# Mutating a minibinder against a Serratia antitermination protein

The starting design is a 71-residue minibinder with three helices. It rests its second and third helices, and the loop before the second, against a mostly helical surface of its target, an antitermination protein from Serratia.

Target sequence: MRDMYEVLSRWGAWARDNKGVGYSSIAAGFKGLLPPQSNGKQACSDNDGLMIDGCIAKLFKFEPEEYELVIRHHYYGQSIRSIARGWKCSDGTVRKKMQAAEGFVGGCLAMLDVKMDMD

Starting binder sequence: SIKELEKELAEIVKKLKELMDEGFMSPYMKNILERIANAKNDEEREELLKKAIEIFKRRYEIELKWKEAQQ

Computed backbone of the complex, before any changes:
């Protein structure tokens, strides 16, 4: 079984390190954003990143709130607590939404039935 | 030549937008295009254009695979 939190985390690292994804910097309007952590998180390969990004694009089409959550947390590095405060909801509500986003992206990858380099 | 690369990039971006249905452009596609627009010199612009064309062509292949899976 694929660990979807790890998959999205590696996508986020890939997106930040590639400079080609999202805004040109983390400073695009997100106060309190910390620099990328030095916790050793490895970016996925370009092949994996583009595949995952395609699934994230489908997420945007069908579940735009879940898409925003994935971007805020995995790309911009906002904590779940910070997101919950901004959305005026509980940490639990945000975590449930993240689990739903993980399920959606995992389902998309399963439908493609392709092997990722990180597998 | 830069002009030829720009034409090639525009063509693949158009094909991607048509294939993706709603014209959604992912954050990485938007950022690469913005960096090309803000390139400091022709050498940087040419390098970014080549990278963008390669990445967008790979994305196009993946989107075709995705569409095939949906039947």
């Amino acid at each position: 079984m694929r660990d979807m939190y790890e998959v999205l985390s590696r996508w986020g690292a890939w997106a930040r390190d590639n400079k080609g994804v999202g805004y040109s910097s983390i400073a695009a309007g997100f106060k309190g954003l910390l620099p990328p952590q030095s916790n050793g998180k490895q970016a996925c390969s370009d092949n994996d990143g583009l595949m995952i990004d395609g699934c994230i694009a489908k997420l945007f089409k069908f579940e735009p709130e879940e898409y925003e959550l994935v971007i805020r947390h995995h790309y911009y590095g906002q904590s779940i607590r910070s997101i919950a405060r901004g959305w005026k909801c509980s940490d639990g509500t945000v975590r449930k939404k993240m689990q739903a986003a993980e399920g959606f992206v995992g389902g998309c990858l399963a439908m493609l039935d392709v092997k990722m380099d990180m597998d | 030549s830069i002009k030829e690369l720009e034409k090639e990039l525009a063509e693949i971006v158009k094909k991607l937008k048509e294939l993706m249905d709603e014209g959604f452009m992912s954050p990485y596609m938007k950022n690469i295009l913005e960096r090309i627009a803000n390139a400091k010199n022709d050498e940087e612009r040419e390098e970014l254009l080549k990278k963008a064309i390669e990445i967008f062509k790979r994305r196009y292949e993946i989107e075709l695979k995705w569409k095939e899976a949906q039947q």

All structures and outcomes here are computational predictions, not experimental measurements.

In the binder's loop, F24 lies against target A57 and F60, and S26 hydrogen-bonds to target D53. On helix 2, Y28 meets target W14, V21, L50 and D53. Helix 3 forms salt bridges from R59 to target D53 and from E63 to target K58, while I62 covers target L50 and M51, and W66 reaches target K58, C108 and L112.

Each step mutates the baseline, the best design so far. Target residues are always labelled as such; all others are the binder's.

## Step 1: I32L

Q: What is the expected affinity change for the I32L variant?

A: None to speak of, so the baseline stays. I32, on helix 2, has no steady target contact to lose. The leucine variant cannot be placed reliably, leaving its contacts unknown.

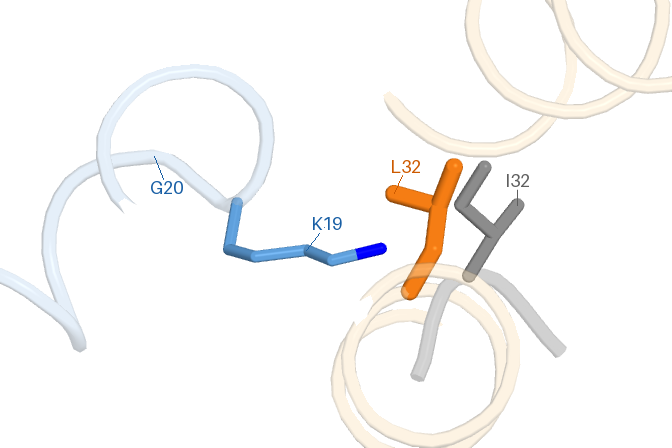
I32L near target K19 and G20, with the old side chain gray, the new one orange and target residues blue. In every panel, a dashed line is a polar contact in that particular model; the discussion ignores those that don't recur across predictions.

## Step 2: Y28R + R58W + E63Y

Q: Would you expect Y28R + R58W + E63Y to help this binder engage the target?

A: No, it should hinder engagement, and it is dropped. The mutations remove Y28's ring from beside target W14, replace R58 against target L50, and eliminate E63's salt bridge. Any of these could matter, but the new pose is uncertain.

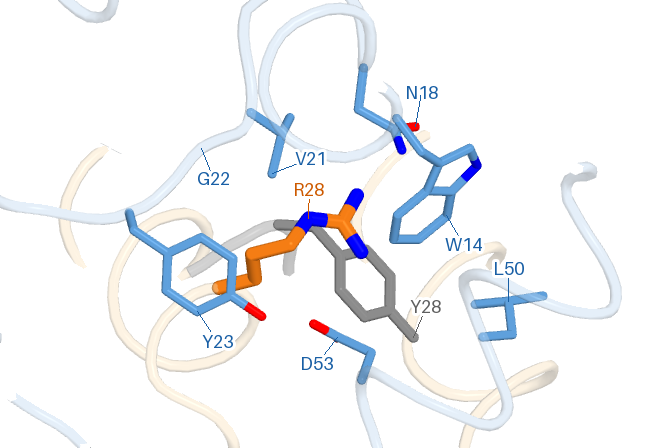
Y28R among target W14, V21, L50 and D53.

## Step 3: S26T

Q: Is the S26T variant likely to gain or lose affinity?

A: It is predicted to gain, and becomes the baseline. Threonine keeps the loop's hydrogen bond to target D53 and adds packing against target D53 and A57, plausibly through its extra methyl group. The binder shifts, bringing P27 onto target I71 and Y28 onto target A15, while I55 leaves target L50.

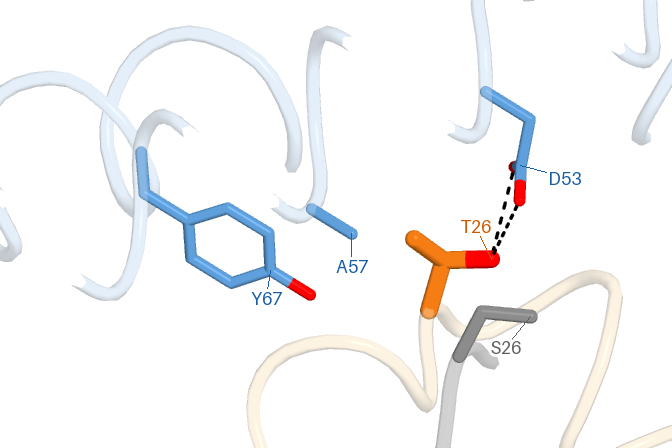
S26T beside target D53, A57 and Y67.

## Step 4: G23Y

Q: What affinity change is expected from G23Y?

A: A decrease, so glycine stays. G23 grazes target F60, whereas tyrosine finds no lasting partner. P27 also loses target Y75, although I55 regains target L50. The loop may need glycine's backbone freedom.

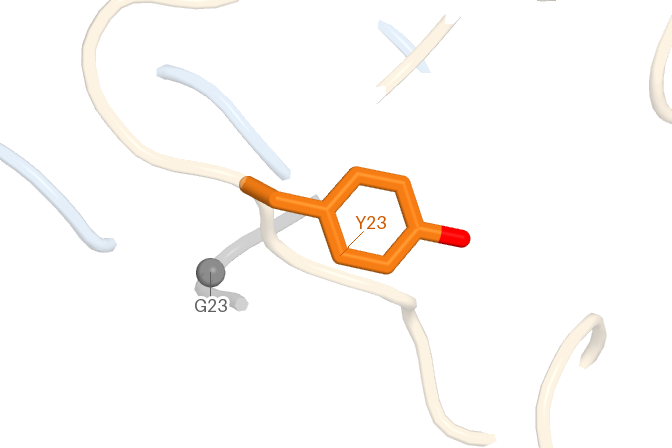
G23Y, with the old binder laid onto the new pose and no target residue close enough to draw.

## Step 5: R59N

Q: Would you expect R59N to help engagement?

A: No, it should hinder it severely, so R59 stays. This helix 3 arginine pairs with target D53 and lies against target G54. Short, neutral asparagine cannot form that salt bridge, a likely explanation, though no dependable pose confirms it.

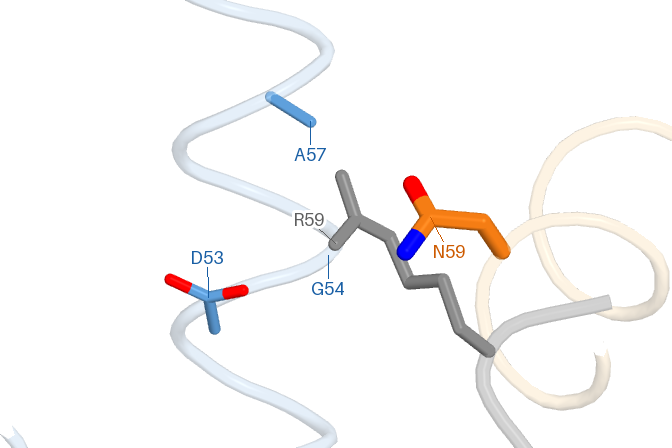
R59N near target D53, G54 and A57.

## Step 6: N31D

Q: Is N31D likely to gain or lose affinity for the target?

A: Likely neither; predicted affinity holds, and the baseline is unchanged. On helix 2, N31 hydrogen-bonds to the backbone of target G22 and S24, while aspartate rests against target K19 instead. Gains elsewhere, including a salt bridge from D21 to target K61, may offset the lost bonds.

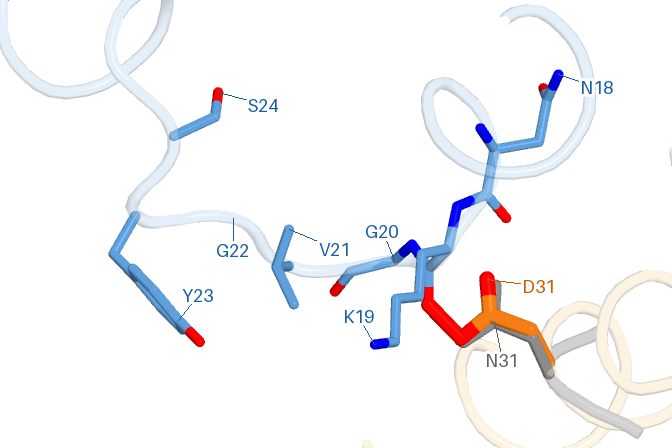
N31D alongside target K19, G22, Y23 and S24.

## Step 7: M25W + T26I + I62L

Q: What is the expected affinity change for M25W + T26I + I62L?

A: A large decrease, and none is kept. M25 only brushes target Y67, but T26 bonds to target D53 and I62 covers target L50 and M51. Isoleucine at 26 lacks the hydroxyl for that bond. With combined mutations and an unresolved pose, this is only a possible cause.

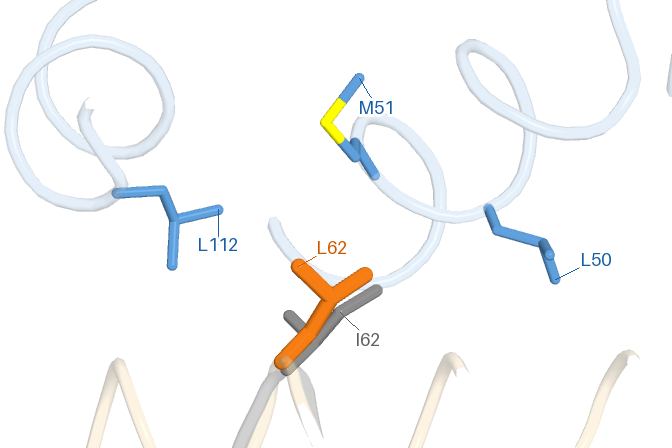
I62L near target L50, M51 and L112.

## Step 8: P27V + M29E + E54Y + W66F

Q: Should P27V + M29E + E54Y + W66F help the binder engage?

A: Yes, it is predicted to help, and becomes the baseline. In a shifted pose, Y54 lies on target L50, a nonpolar contact the glutamate never held. V27 retains target I71, and the smaller F66 keeps tryptophan's partners. E29 puts a negative charge near target D53, normally unfavorable, so the set may succeed despite it.

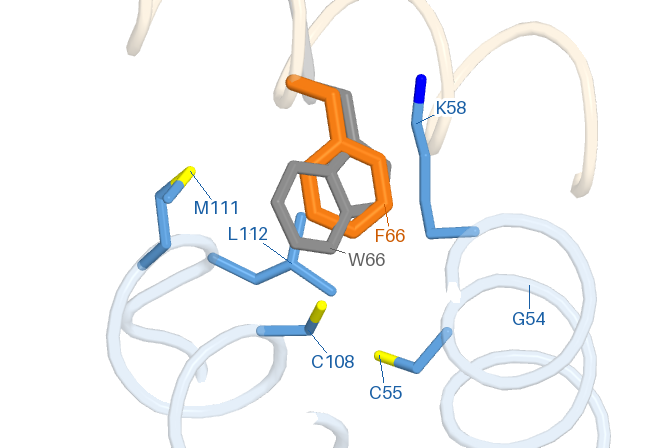
W66F among target K58, C108, M111 and L112.

## Step 9: K65M

Q: Is the K65M variant likely to gain or lose affinity?

A: A large gain is predicted, and M65 joins the baseline. Lysine at this helix 3 position touches target L112; methionine spans target M51 and L112. An uncharged, flexible chain probably suits that hydrophobic patch better. V27 also gains a backbone hydrogen bond to target Y67, while R58 loses its bond to target N47.

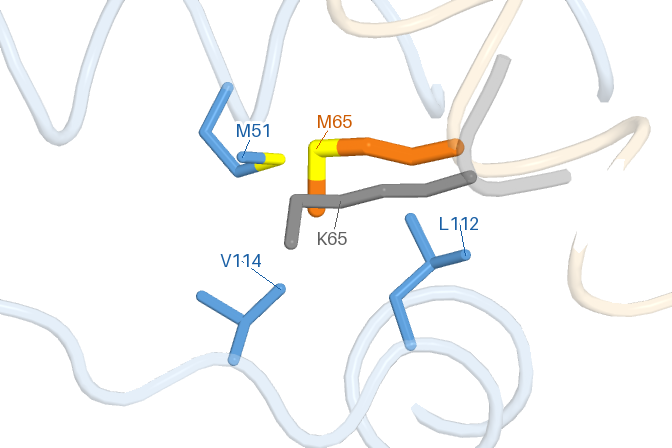
K65M beside target M51, L112 and V114.

## Step 10: T26S + Y28F + E29P + M65K

Q: What affinity change is expected from T26S + Y28F + E29P + M65K?

A: A large decrease, so the baseline stands. No reliable pose emerges, but the set reverses the helpful mutations facing target A57 and M51, and proline may distort helix 2. The effect of removing Y28's hydroxyl cannot be separated out.

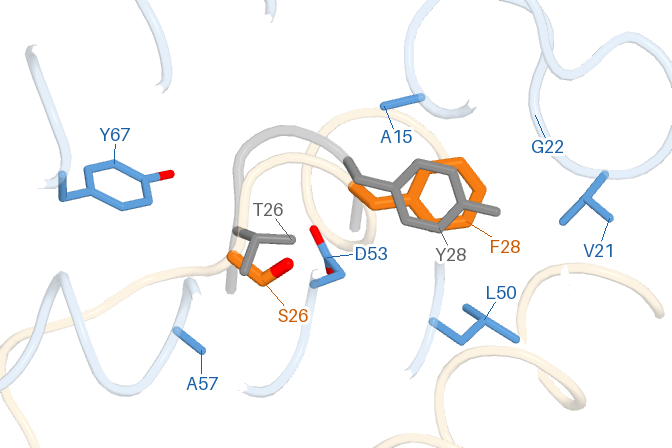
Y28F and T26S, laid onto the earlier pose, near target A15, L50, D53 and A57.

## Step 11: F24M + K51W + I55M + E63Y

Q: Would you expect F24M + K51W + I55M + E63Y to help engagement?

A: No, it should hinder it greatly, and it is discarded. K51 has no stable partner, but F24 meets target A57, F60 and Y67, I55 meets target L50, and E63 pairs with target K58. Losing the ring or the salt bridge could be costly, though the variant's placement is uncertain.

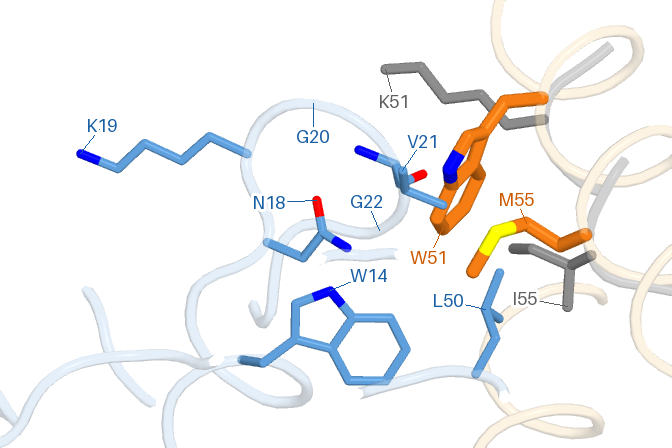
I55M and K51W, laid onto the earlier pose, near target W14, V21 and L50.

## Step 12: V27P + I32V + K51Y + I62V

Q: Is V27P + I32V + K51Y + I62V likely to gain or lose affinity?

A: A large loss is predicted, and the baseline remains. As the binder shifts, position 27 trades target Y67, I71 and Y75 for target Y23, and position 62 leaves target M51. V32 and Y51 reach target V21, and Y51 bonds to target D46, but these additions apparently cannot compensate.

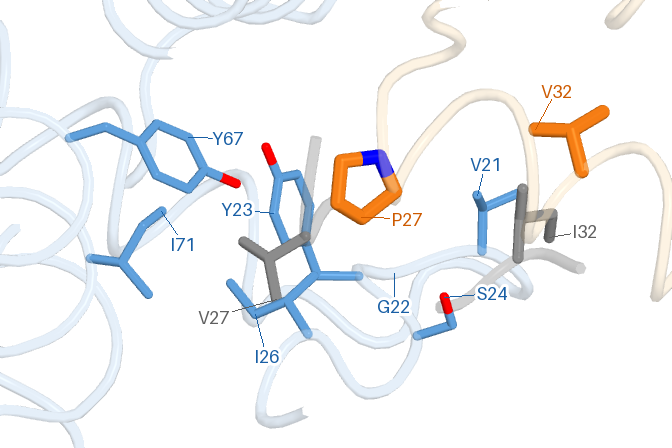
V27P and I32V with target V21, Y23, Y67 and I71.

## Step 13: F24W

Q: What is the expected affinity change for F24W?

A: Essentially none, and F24 stays. Tryptophan only skims target A57 and F60 and no longer meets target Y67. The loop seems to tolerate another aromatic side chain here, even with looser packing.

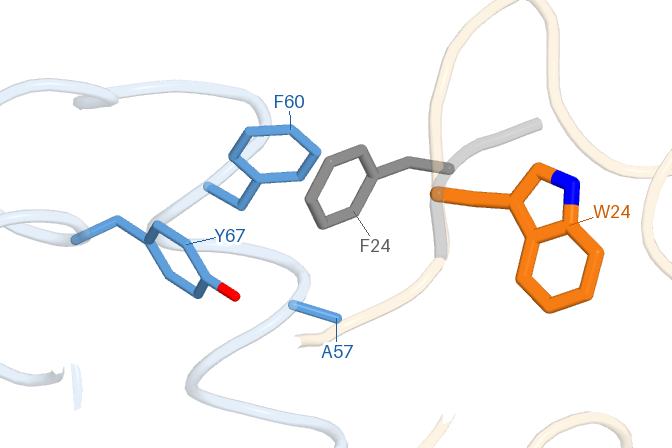
F24W beside target A57, F60 and Y67.

## Step 14: I62V

Q: Would you expect I62V to help this binder engage?

A: No, it should hinder engagement sharply, so I62 stays. Valine, one carbon smaller, still touches target M51 and adds target G54, while V27 loses its backbone bond to target Y67. Isoleucine may fill the space better, but the contacts do not readily explain so large an effect.

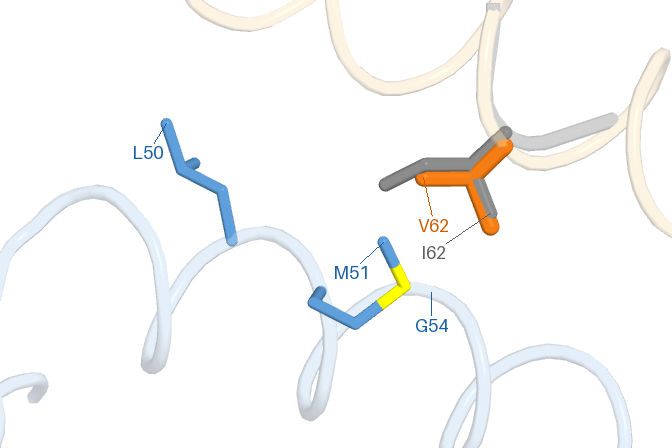
I62V near target L50, M51 and G54.

## Step 15: F24D

Q: Is the F24D variant likely to gain or lose affinity?

A: It is predicted to lose heavily and is not kept. Aspartate retains only a faint contact with target A57, and V27 slips off target I71. Since loosely packed tryptophan is tolerated, the likelier problem is a small, charged group facing a nonpolar patch.

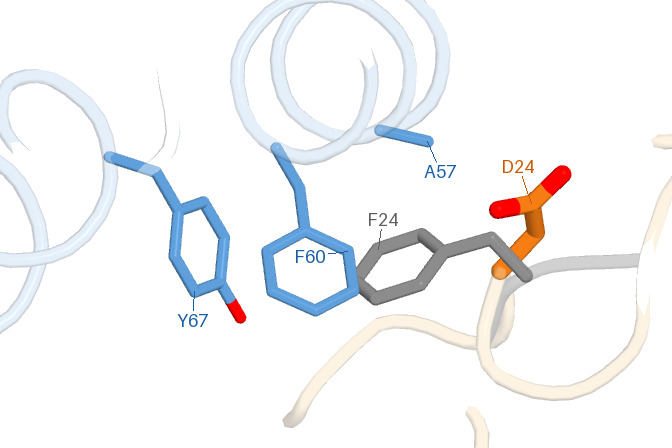
F24D beside target A57, F60 and Y67.

## Step 16: Y28F + N31D + K51R

Q: What affinity change is expected from Y28F + N31D + K51R?

A: An increase, making this the baseline. F28 keeps tyrosine's partners and adds target N18. Position 31 goes from grazing target Y75 to hydrogen-bonding with target N18, and R51 forms a salt bridge to target D46 that lysine did not. N31D alone was neutral on an earlier baseline, and no single mutation can be credited here.

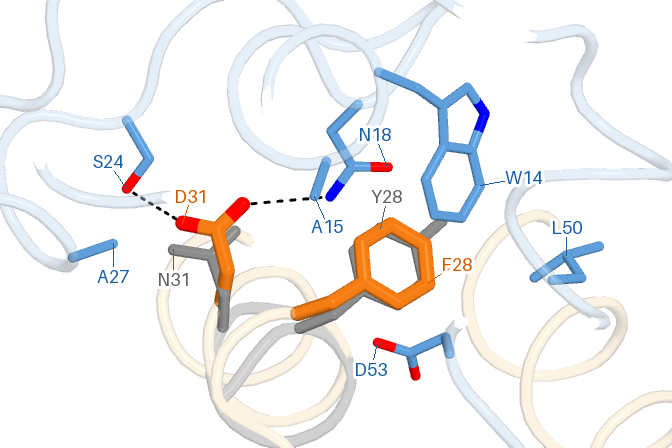
Y28F and N31D among target W14, A15, N18, L50 and D53.

## Step 17: L16I + V27P + L48A + I62V

Q: Would you expect L16I + V27P + L48A + I62V to help engagement?

A: No, it should hinder it severely, and it is set aside. Positions 16 and 48 have little or no target contact either way. Proline, lacking a backbone NH, loses V27's bond to target Y67 and its packing with target I71 and Y75. V62 still meets target M51, but that mutation was very costly alone, so proline need not be the cause.

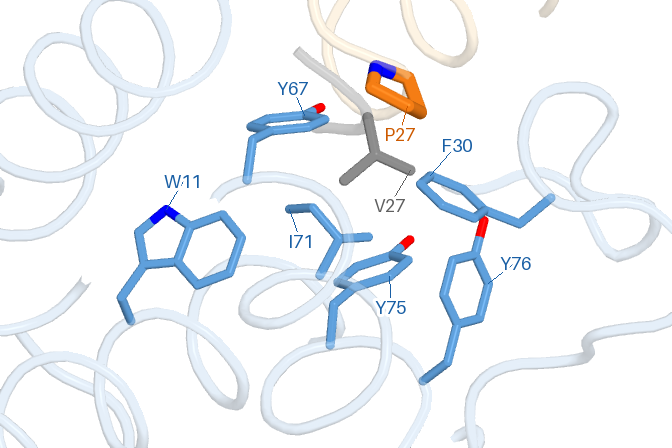
V27P near target Y67, I71 and Y75.

## Step 18: F24H + T26M + D31N + E34D

Q: Is F24H + T26M + D31N + E34D likely to gain or lose affinity?

A: A steep loss is predicted, so the baseline holds. H24 stays on target A57 and F60, but M26 gives up the bond to target D53. The binder moves, N31 bonds to target G22 instead of target N18, and V27 loses its partners. Position 34 remains out of contact. The missing hydroxyl at 26 is a plausible contributor.

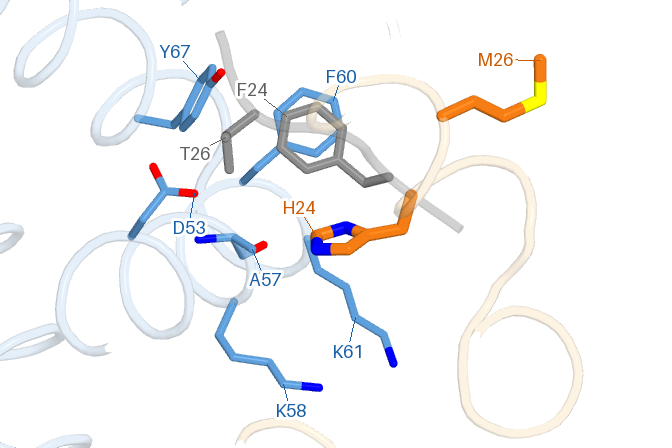
F24H and T26M with target D53, A57, F60 and K61.

## Step 19: F28E + I32T + F66M

Q: What is the expected affinity change for F28E + I32T + F66M?

A: A large decrease, and the set is dropped. In an altered pose, E28 retains only target W14, T32 loses a slight touch on target N18, and M66 misses target C108 and M111. Lost aromatic packing may be responsible, perhaps along with repulsion between E28 and target D53.

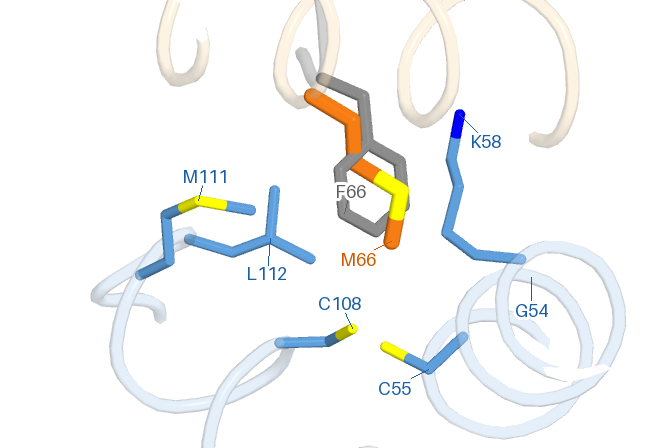
F66M among target C55, K58, C108, M111 and L112.

## The final design

The best design comes from step 16 and is predicted to bind far better than the start. It carries S26T + P27V + Y28F + M29E + N31D + K51R + E54Y + K65M + W66F, and its interface is modelled with confidence.

Final binder sequence: SIKELEKELAEIVKKLKELMDEGFMTVFEKDILERIANAKNDEEREELLKRAIYIFKRRYEIELMFKEAQQ

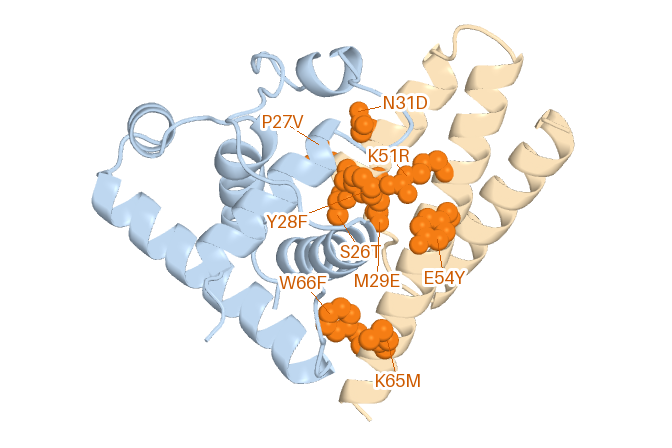
The final complex, with the target pale blue, the binder pale orange and side chains that differ from the start as orange spheres.

## What this target wants from a binder

The predictions favor hydrophobic packing around well-placed polar contacts. Single mutations give the clearest evidence: threonine at 26 and arginine at 59, each seen pairing with target D53; isoleucine at 62 against target M51; methionine at 65 across target M51 and L112; and an aromatic ring at 24 beside target A57 and F60. R59 is not among the final contacts, so its role there is less certain.

Combined mutations more tentatively support valine at 27 near target Y67 and I71, aromatic rings at 28 and 54 around target L50, and another at 66 against target C108 and M111. Polar contacts complete the favored design: D31 with target N18, R51 with target D46, and E63 with target K58.

The predictions disfavor aspartate at 24, tyrosine in place of G23, asparagine at 59 and even the small trim from isoleucine to valine at 62. Sets that remove the hydroxyl at 26, restore proline at 27, put a charge at 28 or replace E63 also fare poorly.